Target sequence: MSGPRLLLGFDYGTRQIGVAVGQAITGQARELCVLKAQNGVPDWSRVEQLVKEWRPDAMVVGLPLNMDGTPSEMSERAERFARRLHGRFGLPVHTHDERLTTFEAKGYRLAQGQRDGYRRRPVDALAAALLLEGWLAERPAG

Starting binder sequence: MSDEEVLRDAEISFMFYKHSRKRYFFEKRNGKEPTKEELEERKKQMIQDLKNFLDFVKKNAEKLTDAQLKEFEKKLKQ

Co-folded model of the target and the binder:
């Protein structure tokens, strides 16, 4: 089984960035946190702490493409964020189509805890876990 | 799997357990105590992560050194 074994996943946004961690051998991901961002720029020291704690082999950034699959302004920002991650950490950074991931995360949250509402659990971190699991499921078996 | 790959996956599996353990024992929900339902979910995740780690190590023990196994045992006691 070649390829990355531990990955961080990012659900990119200009105000909030959801973060998850995934293990390749199980295909499972775990919500970690939501990073506050200002105009798409997170506190990079917080990202560095996550990288030091988890020591990922690679990263995945979701691309919020337009529904017709063309680039959106947000997907272009997400690709720029992916390049910044690569530049700062020297790790491979992949992108993953997440056109329905945020909607799915909200629907899952609403179905799971209607009485609590999705505001009590960070939707962006769940979205990051879902996109990371999707990426893991689509990659070729080693 | 190579011995190096087995060690890495064992370490990763342990990191998932360590993370879920921290959430069960120490993490608050927005500064508030978690509900009974949240605690039970966290406990189930911690137990499952521990089981996954122990099962992986057991299955692959021949590819780990005695020193590596002792280090994991030490970390489990913390």
């Amino acid at each position: 089984m070649s390829g990355p074994r531990l990955l961080l996943g990012f659900d990119y946004g200009t105000r909030q960035i959801g973060v998850a961690v995934g293990q390749a051998i199980t295909g499972q991901a775990r919500e970690l946190c939501v990073l506050k961002a200002q105009n798409g720029v997170p506190d990079w020291s917080r990202v560095e702490q996550l990288v030091k704690e988890w020591r990922p082999d690679a990263m995945v950034v979701g691309l919020p493409l337009n529904m017709d699959g063309t680039p959106s302004e947000m997907s272009e920002r997400a690709e720029r964020f992916a390049r910044r991650l690569h530049g700062r950490f020297g790790l491979p950074v992949h992108t993953h189509d997440e056109r329905l991931t945020t909607f799915e995360a909200k629907g899952y949250r609403l179905a799971q805890g209607q009485r609590d509402g999705y505001r009590r659990r960070p939707v962006d971190a769940l979205a990051a876990a879902l996109l990371l699991e999707g990426w893991l499921a689509e990659r070729p078996a080693g | 799997m190579s011995d190096e790959e087995v060690l890495r996956d064992a370490e990763i599996s342990f990191m998932f357990y360590k993370h879920s353990r921290k959430r069960y024992f120490f993490e608050k929900r927005n500064g508030k105590e978690p509900t009974k339902e949240e605690l039970e979910e966290r406990k189930k995740q911690m137990i499952q992560d521990l089981k996954n780690f122990l099962d992986f190590v057991k299955k692959n023990a021949e590819k780990l050194t005695d020193a590596q196994l002792k280090e994991f045992e030490k970390k489990l006691k913390q």

The target is a putative pre-16S rRNA nuclease from Pseudomonadota. Its site includes strand residues Leu6, Val21, Gly22, Gln23 and Leu32, helical Trp54, loop residue Ile25, and the charged Arg5, Arg30, Glu31, Arg55 and Asp57. The 78-residue minibinder meets it mainly through helix 1.

All structures and changes in binding here come from computation, not measurement. Each step modifies the current lead, the best design so far, and only replacements that improve on it are carried forward.

Q: Binder Arg8 touches target Arg5, hydrogen-bonds to the Arg55 backbone and pairs with Asp57. Binder Arg23 hydrogen-bonds to the target backbone at Glu31 and Leu32. What does R8D/R23Y do?

A: It is predicted to impair binding. No reliable bound arrangement emerges, so either replacement could be responsible.

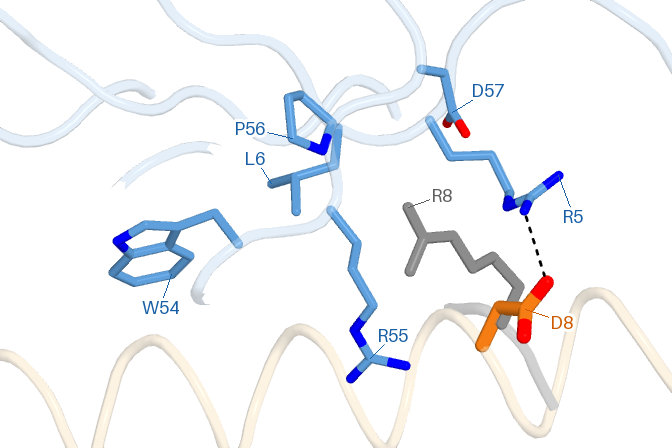
R8D near target Arg5, Arg55 and Asp57, with the old side chain gray, the new orange and target residues blue. The close-ups each come from a single predicted structure, whose polar contacts are dashed; the text goes by what most predictions agree on, which may be fewer bonds.

Q: Binder Asp9 pairs with target Arg5 and touches Ile25, while binder Arg29 lies near target Arg120. How does D9E/R29K fare?

A: A large predicted loss follows, with no dependable placement. Both charges are preserved, so side-chain length or shape may matter.

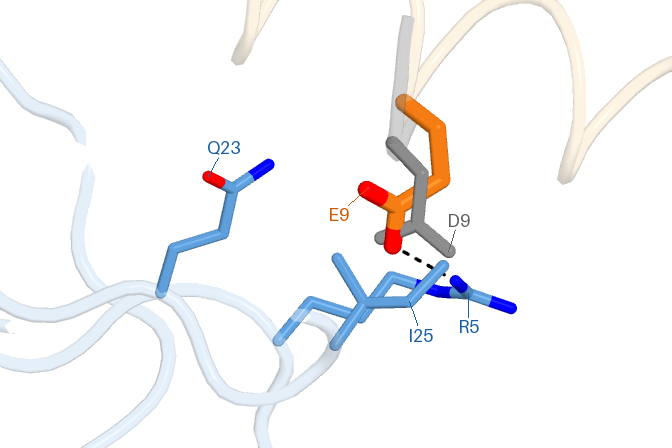
D9E beside target Arg5, Gln23 and Ile25.

Q: Binder Arg8 forms a salt bridge with target Asp57, and Asp49 on binder helix 2 forms one with target Arg30. What about R8F/D49M?

A: Binding is predicted to suffer greatly, and the docking becomes uncertain. Neither hydrophobic newcomer can form a salt bridge, a plausible cause.

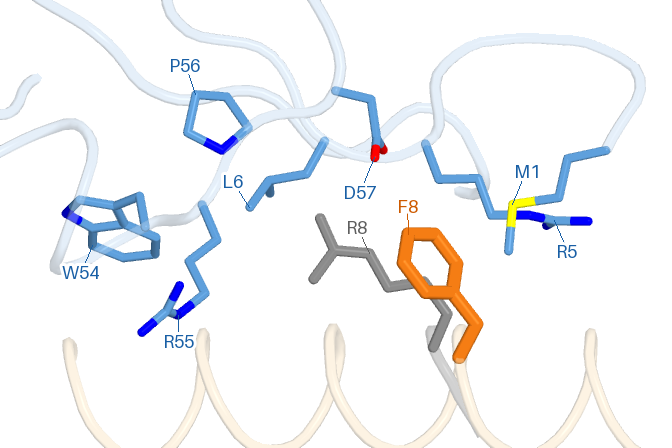
R8F near target Arg5, Arg55 and Asp57.

Q: Binder Glu5 and Arg8 pair with target Arg5 and Asp57 respectively, while binder Lys22 has no steady partner. What follows E5A/R8A/K22E?

A: The predicted loss is large, leaving no trustworthy contacts. Alanine's inability to maintain either charge pair probably contributes.

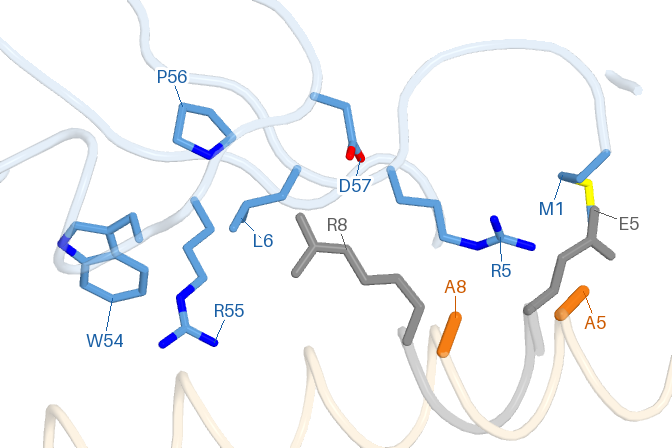
R8A and E5A near target Arg5, Arg55 and Asp57.

Q: Ile12 on binder helix 1 nestles against target Arg5, Leu6 and Gln23. What does I12F do?

A: It is predicted to impair binding, and the binder finds no clear position. The aromatic ring may be too bulky here.

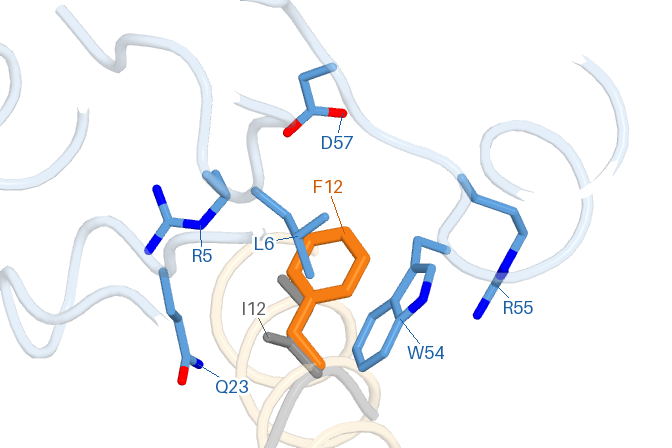
I12F among target Arg5, Leu6 and Gln23.

Q: Binder Arg8 contacts target Arg5, Arg55 and Asp57, whereas Asn30 in the binder's loop has no steady contact. How does R8E/N30W compare?

A: Predicted binding is about unchanged, so the current lead stays. The binder shifts: its Glu8 pairs with target Arg5, its Trp30 rests against target Tyr118, Arg121 and Pro122, and its Ser13 hydrogen-bonds to target Gln23. These contacts may offset those lost.

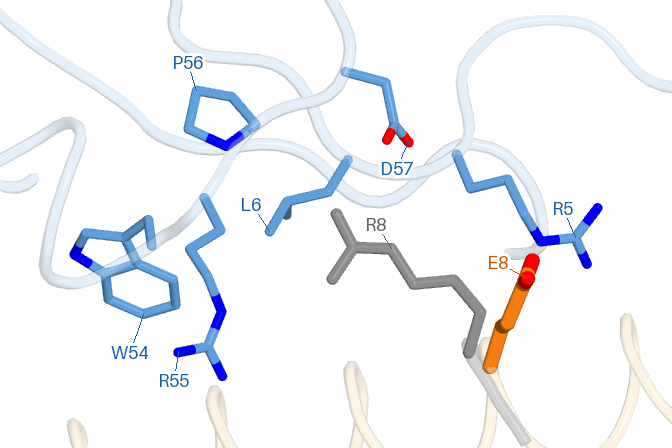
R8E near target Arg5, Arg55 and Asp57.

Q: Binder Ile12 touches target Arg5, Leu6 and Gln23. Binder Phe16 covers target Leu6, Val21, Gly22, Gln23, Arg30 and Trp54, and binder Lys22 has no regular partner. What comes of I12Q/F16R/K22R?

A: The result is a large predicted loss, without a credible complex. Burying polar and charged groups where hydrophobic ones sat is probably costly.

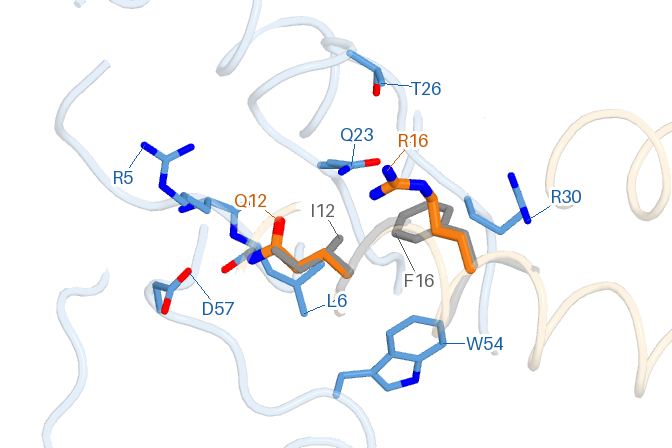
F16R and I12Q, overlaid on the earlier design's pose, near target Leu6, Gln23, Arg30 and Trp54.

Q: On binder helix 2, Glu41 grazes target Arg121 and Asp49 pairs with target Arg30. What does E41D/D49N do?

A: It is predicted to impair binding severely, leaving placement unresolved. Asparagine keeps roughly aspartate's size without its charge, which suggests the salt bridge matters, though E41D may contribute.

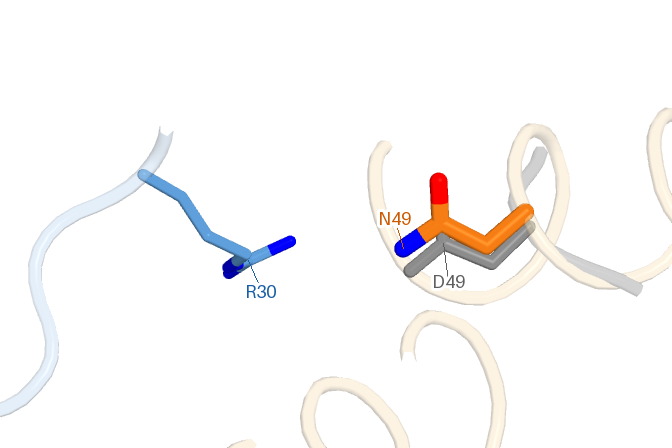
D49N beside target Arg30.

Q: How does I12N fare, replacing the binder isoleucine that lies against target Arg5, Leu6 and Gln23?

A: It brings a predicted loss and no settled arrangement. Taken with I12F, this suggests the position needs both hydrophobicity and a particular shape.

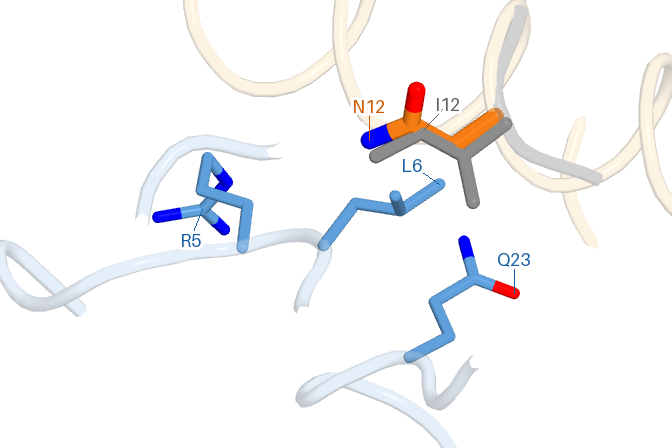
I12N among target Arg5, Leu6 and Gln23.

Q: Met15 on binder helix 1 leans on target Trp54, and binder Asp49 pairs with target Arg30. What follows M15V/D49Y?

A: Predicted binding falls sharply, with no convincing fit. Valine may not reach the tryptophan and tyrosine lacks the negative charge, but their effects cannot be separated.

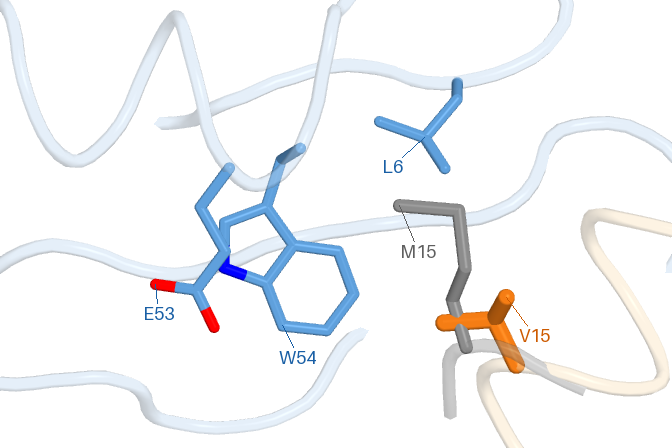
M15V near target Leu6, Glu53 and Trp54.

Q: Binder Met15 touches target Trp54, while Leu39 on binder helix 2 makes no lasting contact. What about M15E/L39K?

A: This pair is predicted to impair binding, and its contacts are uncertain. Glutamate may cover the aromatic ring poorly, particularly with target Glu53 nearby.

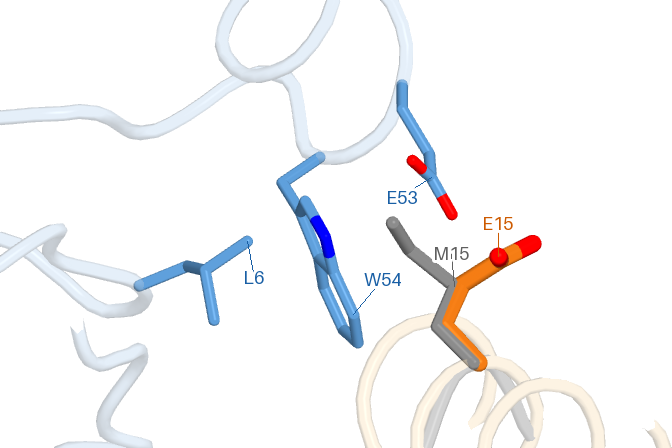
M15E near target Leu6, Glu53 and Trp54.

Q: Phe16 on binder helix 1 spans target Leu6, Val21, Gly22, Gln23, Arg30 and Trp54. What does F16L do?

A: Predicted binding holds about level, and the current lead stays. Leucine retains only target Arg30 and Trp54, and binder Gln45 loses touch with that arginine. A smaller hydrophobic side chain apparently suffices.

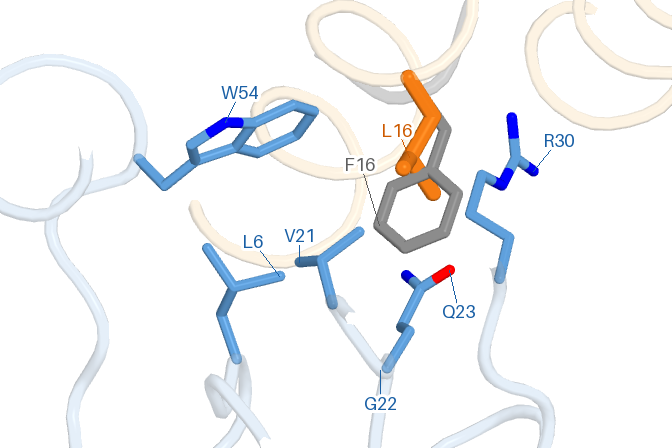
F16L among target Leu6, Gln23, Arg30 and Trp54.

Q: Arg23 on binder helix 1 hydrogen-bonds to the target backbone at Glu31 and Leu32. How does R23K fare?

A: It gives a predicted gain and becomes the current lead. The lysine has no steady target partner, so the contacts do not explain the improvement.

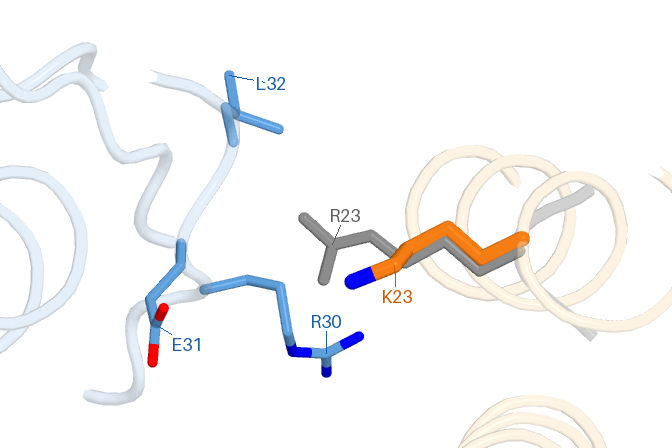
R23K near target Arg30, Glu31 and Leu32.

Q: Binder Ile12 meets target Arg5, Leu6 and Gln23, and binder Met15 meets target Trp54. What comes of I12L/M15E?

A: A large predicted loss results, with no reliable docking. M15E has now appeared in two losses, though never alone, and leucine's different branching may also fit poorly.

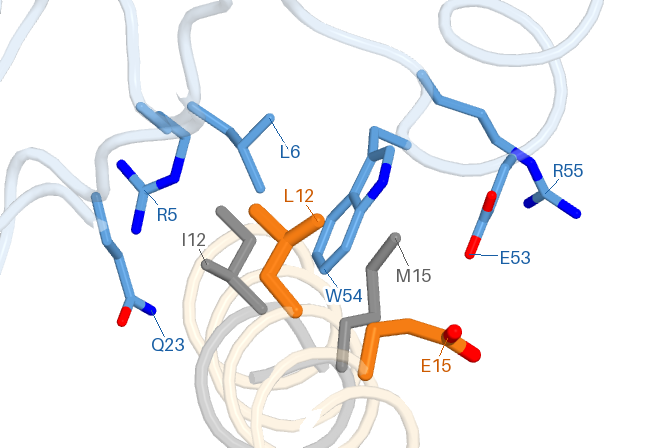
I12L and M15E near target Arg5, Leu6, Gln23 and Trp54.

Q: Binder Arg8, Ile12 and Met15 line one helical face, touching target Asp57, Leu6 and Trp54 respectively, among others. What does R8Q/I12V/M15Q do?

A: It is predicted to impair binding greatly, and no clear complex emerges. Removing a salt bridge while reducing hydrophobic surface may weaken the whole face.

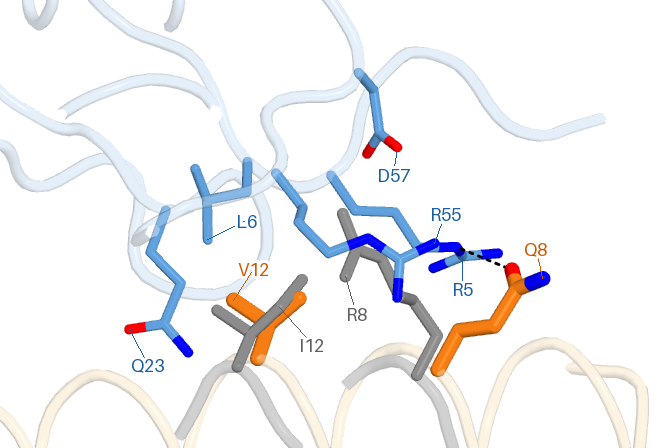
R8Q and I12V near target Arg5, Leu6, Gln23 and Asp57.

Q: Binder Glu5 pairs with target Arg5, binder Phe16 covers the target strands and Trp54, and binder Glu38 has no stable contact. What follows E5K/F16Y/E38D?

A: The predicted loss is large, and the binder's position is uncertain. Lysine may repel target Arg5, and tyrosine's hydroxyl may be hard to bury.

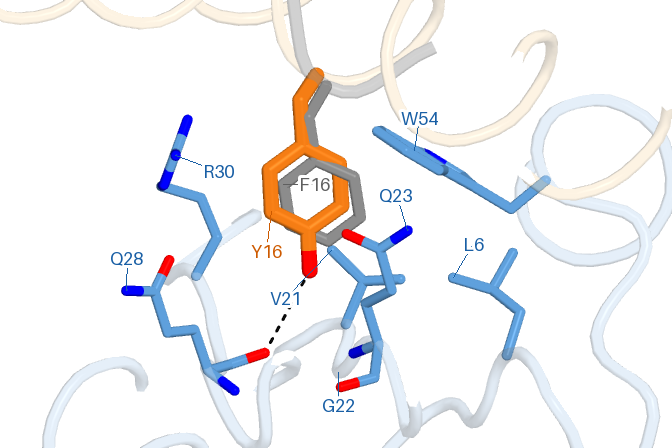
F16Y among target Val21, Gly22, Gln23, Arg30 and Trp54.

Q: Ser13 on binder helix 1 brushes target Gln23, and Gln45 on helix 2 rests against target Arg30. How does S13T/Q45N compare?

A: It is predicted to improve binding and becomes the current lead. Binder Thr13 lightly touches target Gln23 and Ile25, while binder Asn45 keeps the Arg30 contact. The binder shifts: its His19 hydrogen-bonds to the target Glu31 backbone, its Asn52 meets target Thr26, and its Phe16 trades target Leu6 for Ala29. Binder Met1 leaves target Ile25. This reseating may explain the gain, but neither replacement can be credited alone.

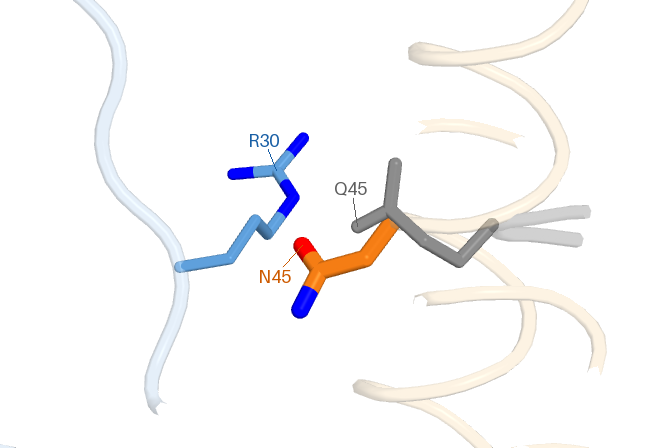
Q45N beside target Arg30.

Q: Binder Met15 touches target Trp54. In the binder's loop, Arg29 now contacts target Arg119 and hydrogen-bonds to the backbone of Arg120, a residue that binder Asn30 grazes. What about M15K/R29K/N30K?

A: It brings a large predicted loss, with no dependable arrangement. Lysine may suit the tryptophan less than methionine does, and a more positive loop may repel the target arginines.

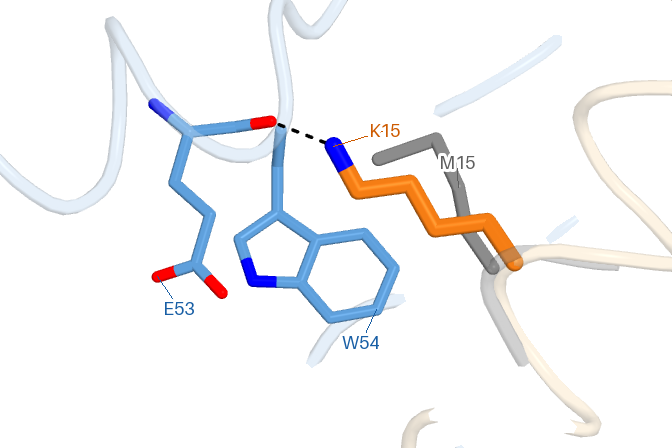
M15K near target Glu53 and Trp54.

Q: On binder helix 1, Asp3 and Phe14 have no steady target contacts, and Lys23 just reaches target Glu31. What does D3P/F14L/K23R do?

A: A predicted gain makes this the current lead. Binder Pro3 and Leu14 also lack steady contacts, but the restored Arg23 now lies against target Glu31 and forms a salt bridge with it. Binder Glu11 pairs with target Arg55, while binder Phe16 loses target Ala29. The new charge pairs may help. Arginine perhaps suits the shifted binder better than the original, although the other replacements could account for the gain.

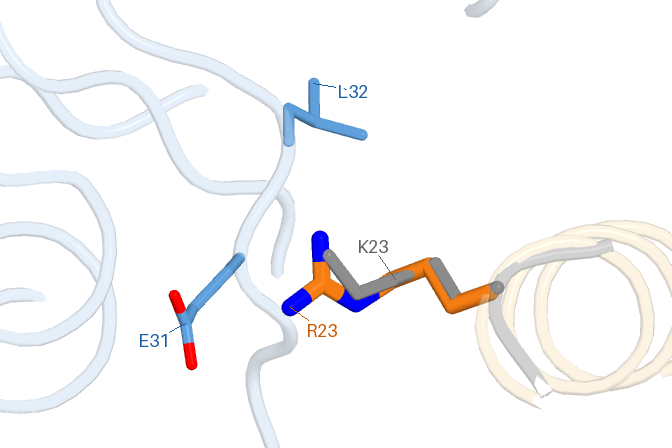
K23R near target Glu31 and Leu32.

The best design overall carries D3P/S13T/F14L/Q45N, with binder position 23 back at arginine. It shows a large predicted gain over the start, and its interface is modelled with confidence.

Final sequence: MSPEEVLRDAEITLMFYKHSRKRYFFEKRNGKEPTKEELEERKKNMIQDLKNFLDFVKKNAEKLTDAQLKEFEKKLKQ

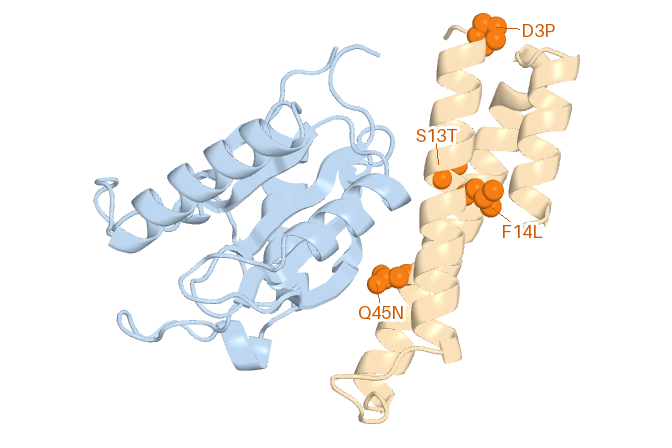
The final complex, with the target pale blue, the binder pale orange and side chains that differ from the start as orange spheres.

The predictions favor a binder helix with a hydrophobic center: Ile12 against target Arg5, Leu6 and Gln23, Met15 on target Trp54, and Phe16 between that tryptophan and the target strands. Isoleucine is preferred to both phenylalanine and asparagine at position 12, whereas position 16 tolerates leucine.

Around this center they favor complementary charges: binder Glu5 and Asp9 for target Arg5, binder Glu11 for target Arg55, binder Asp49 for target Arg30, and binder Arg8 and Arg23 for target Asp57 and Glu31 respectively. Those two arginines appear replaceable in some settings. Binder His19 adds a hydrogen bond to the target backbone and contacts with Leu32 and Trp54, and binder Thr13 and Asn45 are favored as a pair. On helix 2, Asn52 meets target Thr26 and Gln28, and binder Phe56 covers target Ile25.

The predictions disfavor polar or charged replacements in the hydrophobic center and removal of the acids at binder positions 5 and 49, though most of that evidence comes from combined replacements.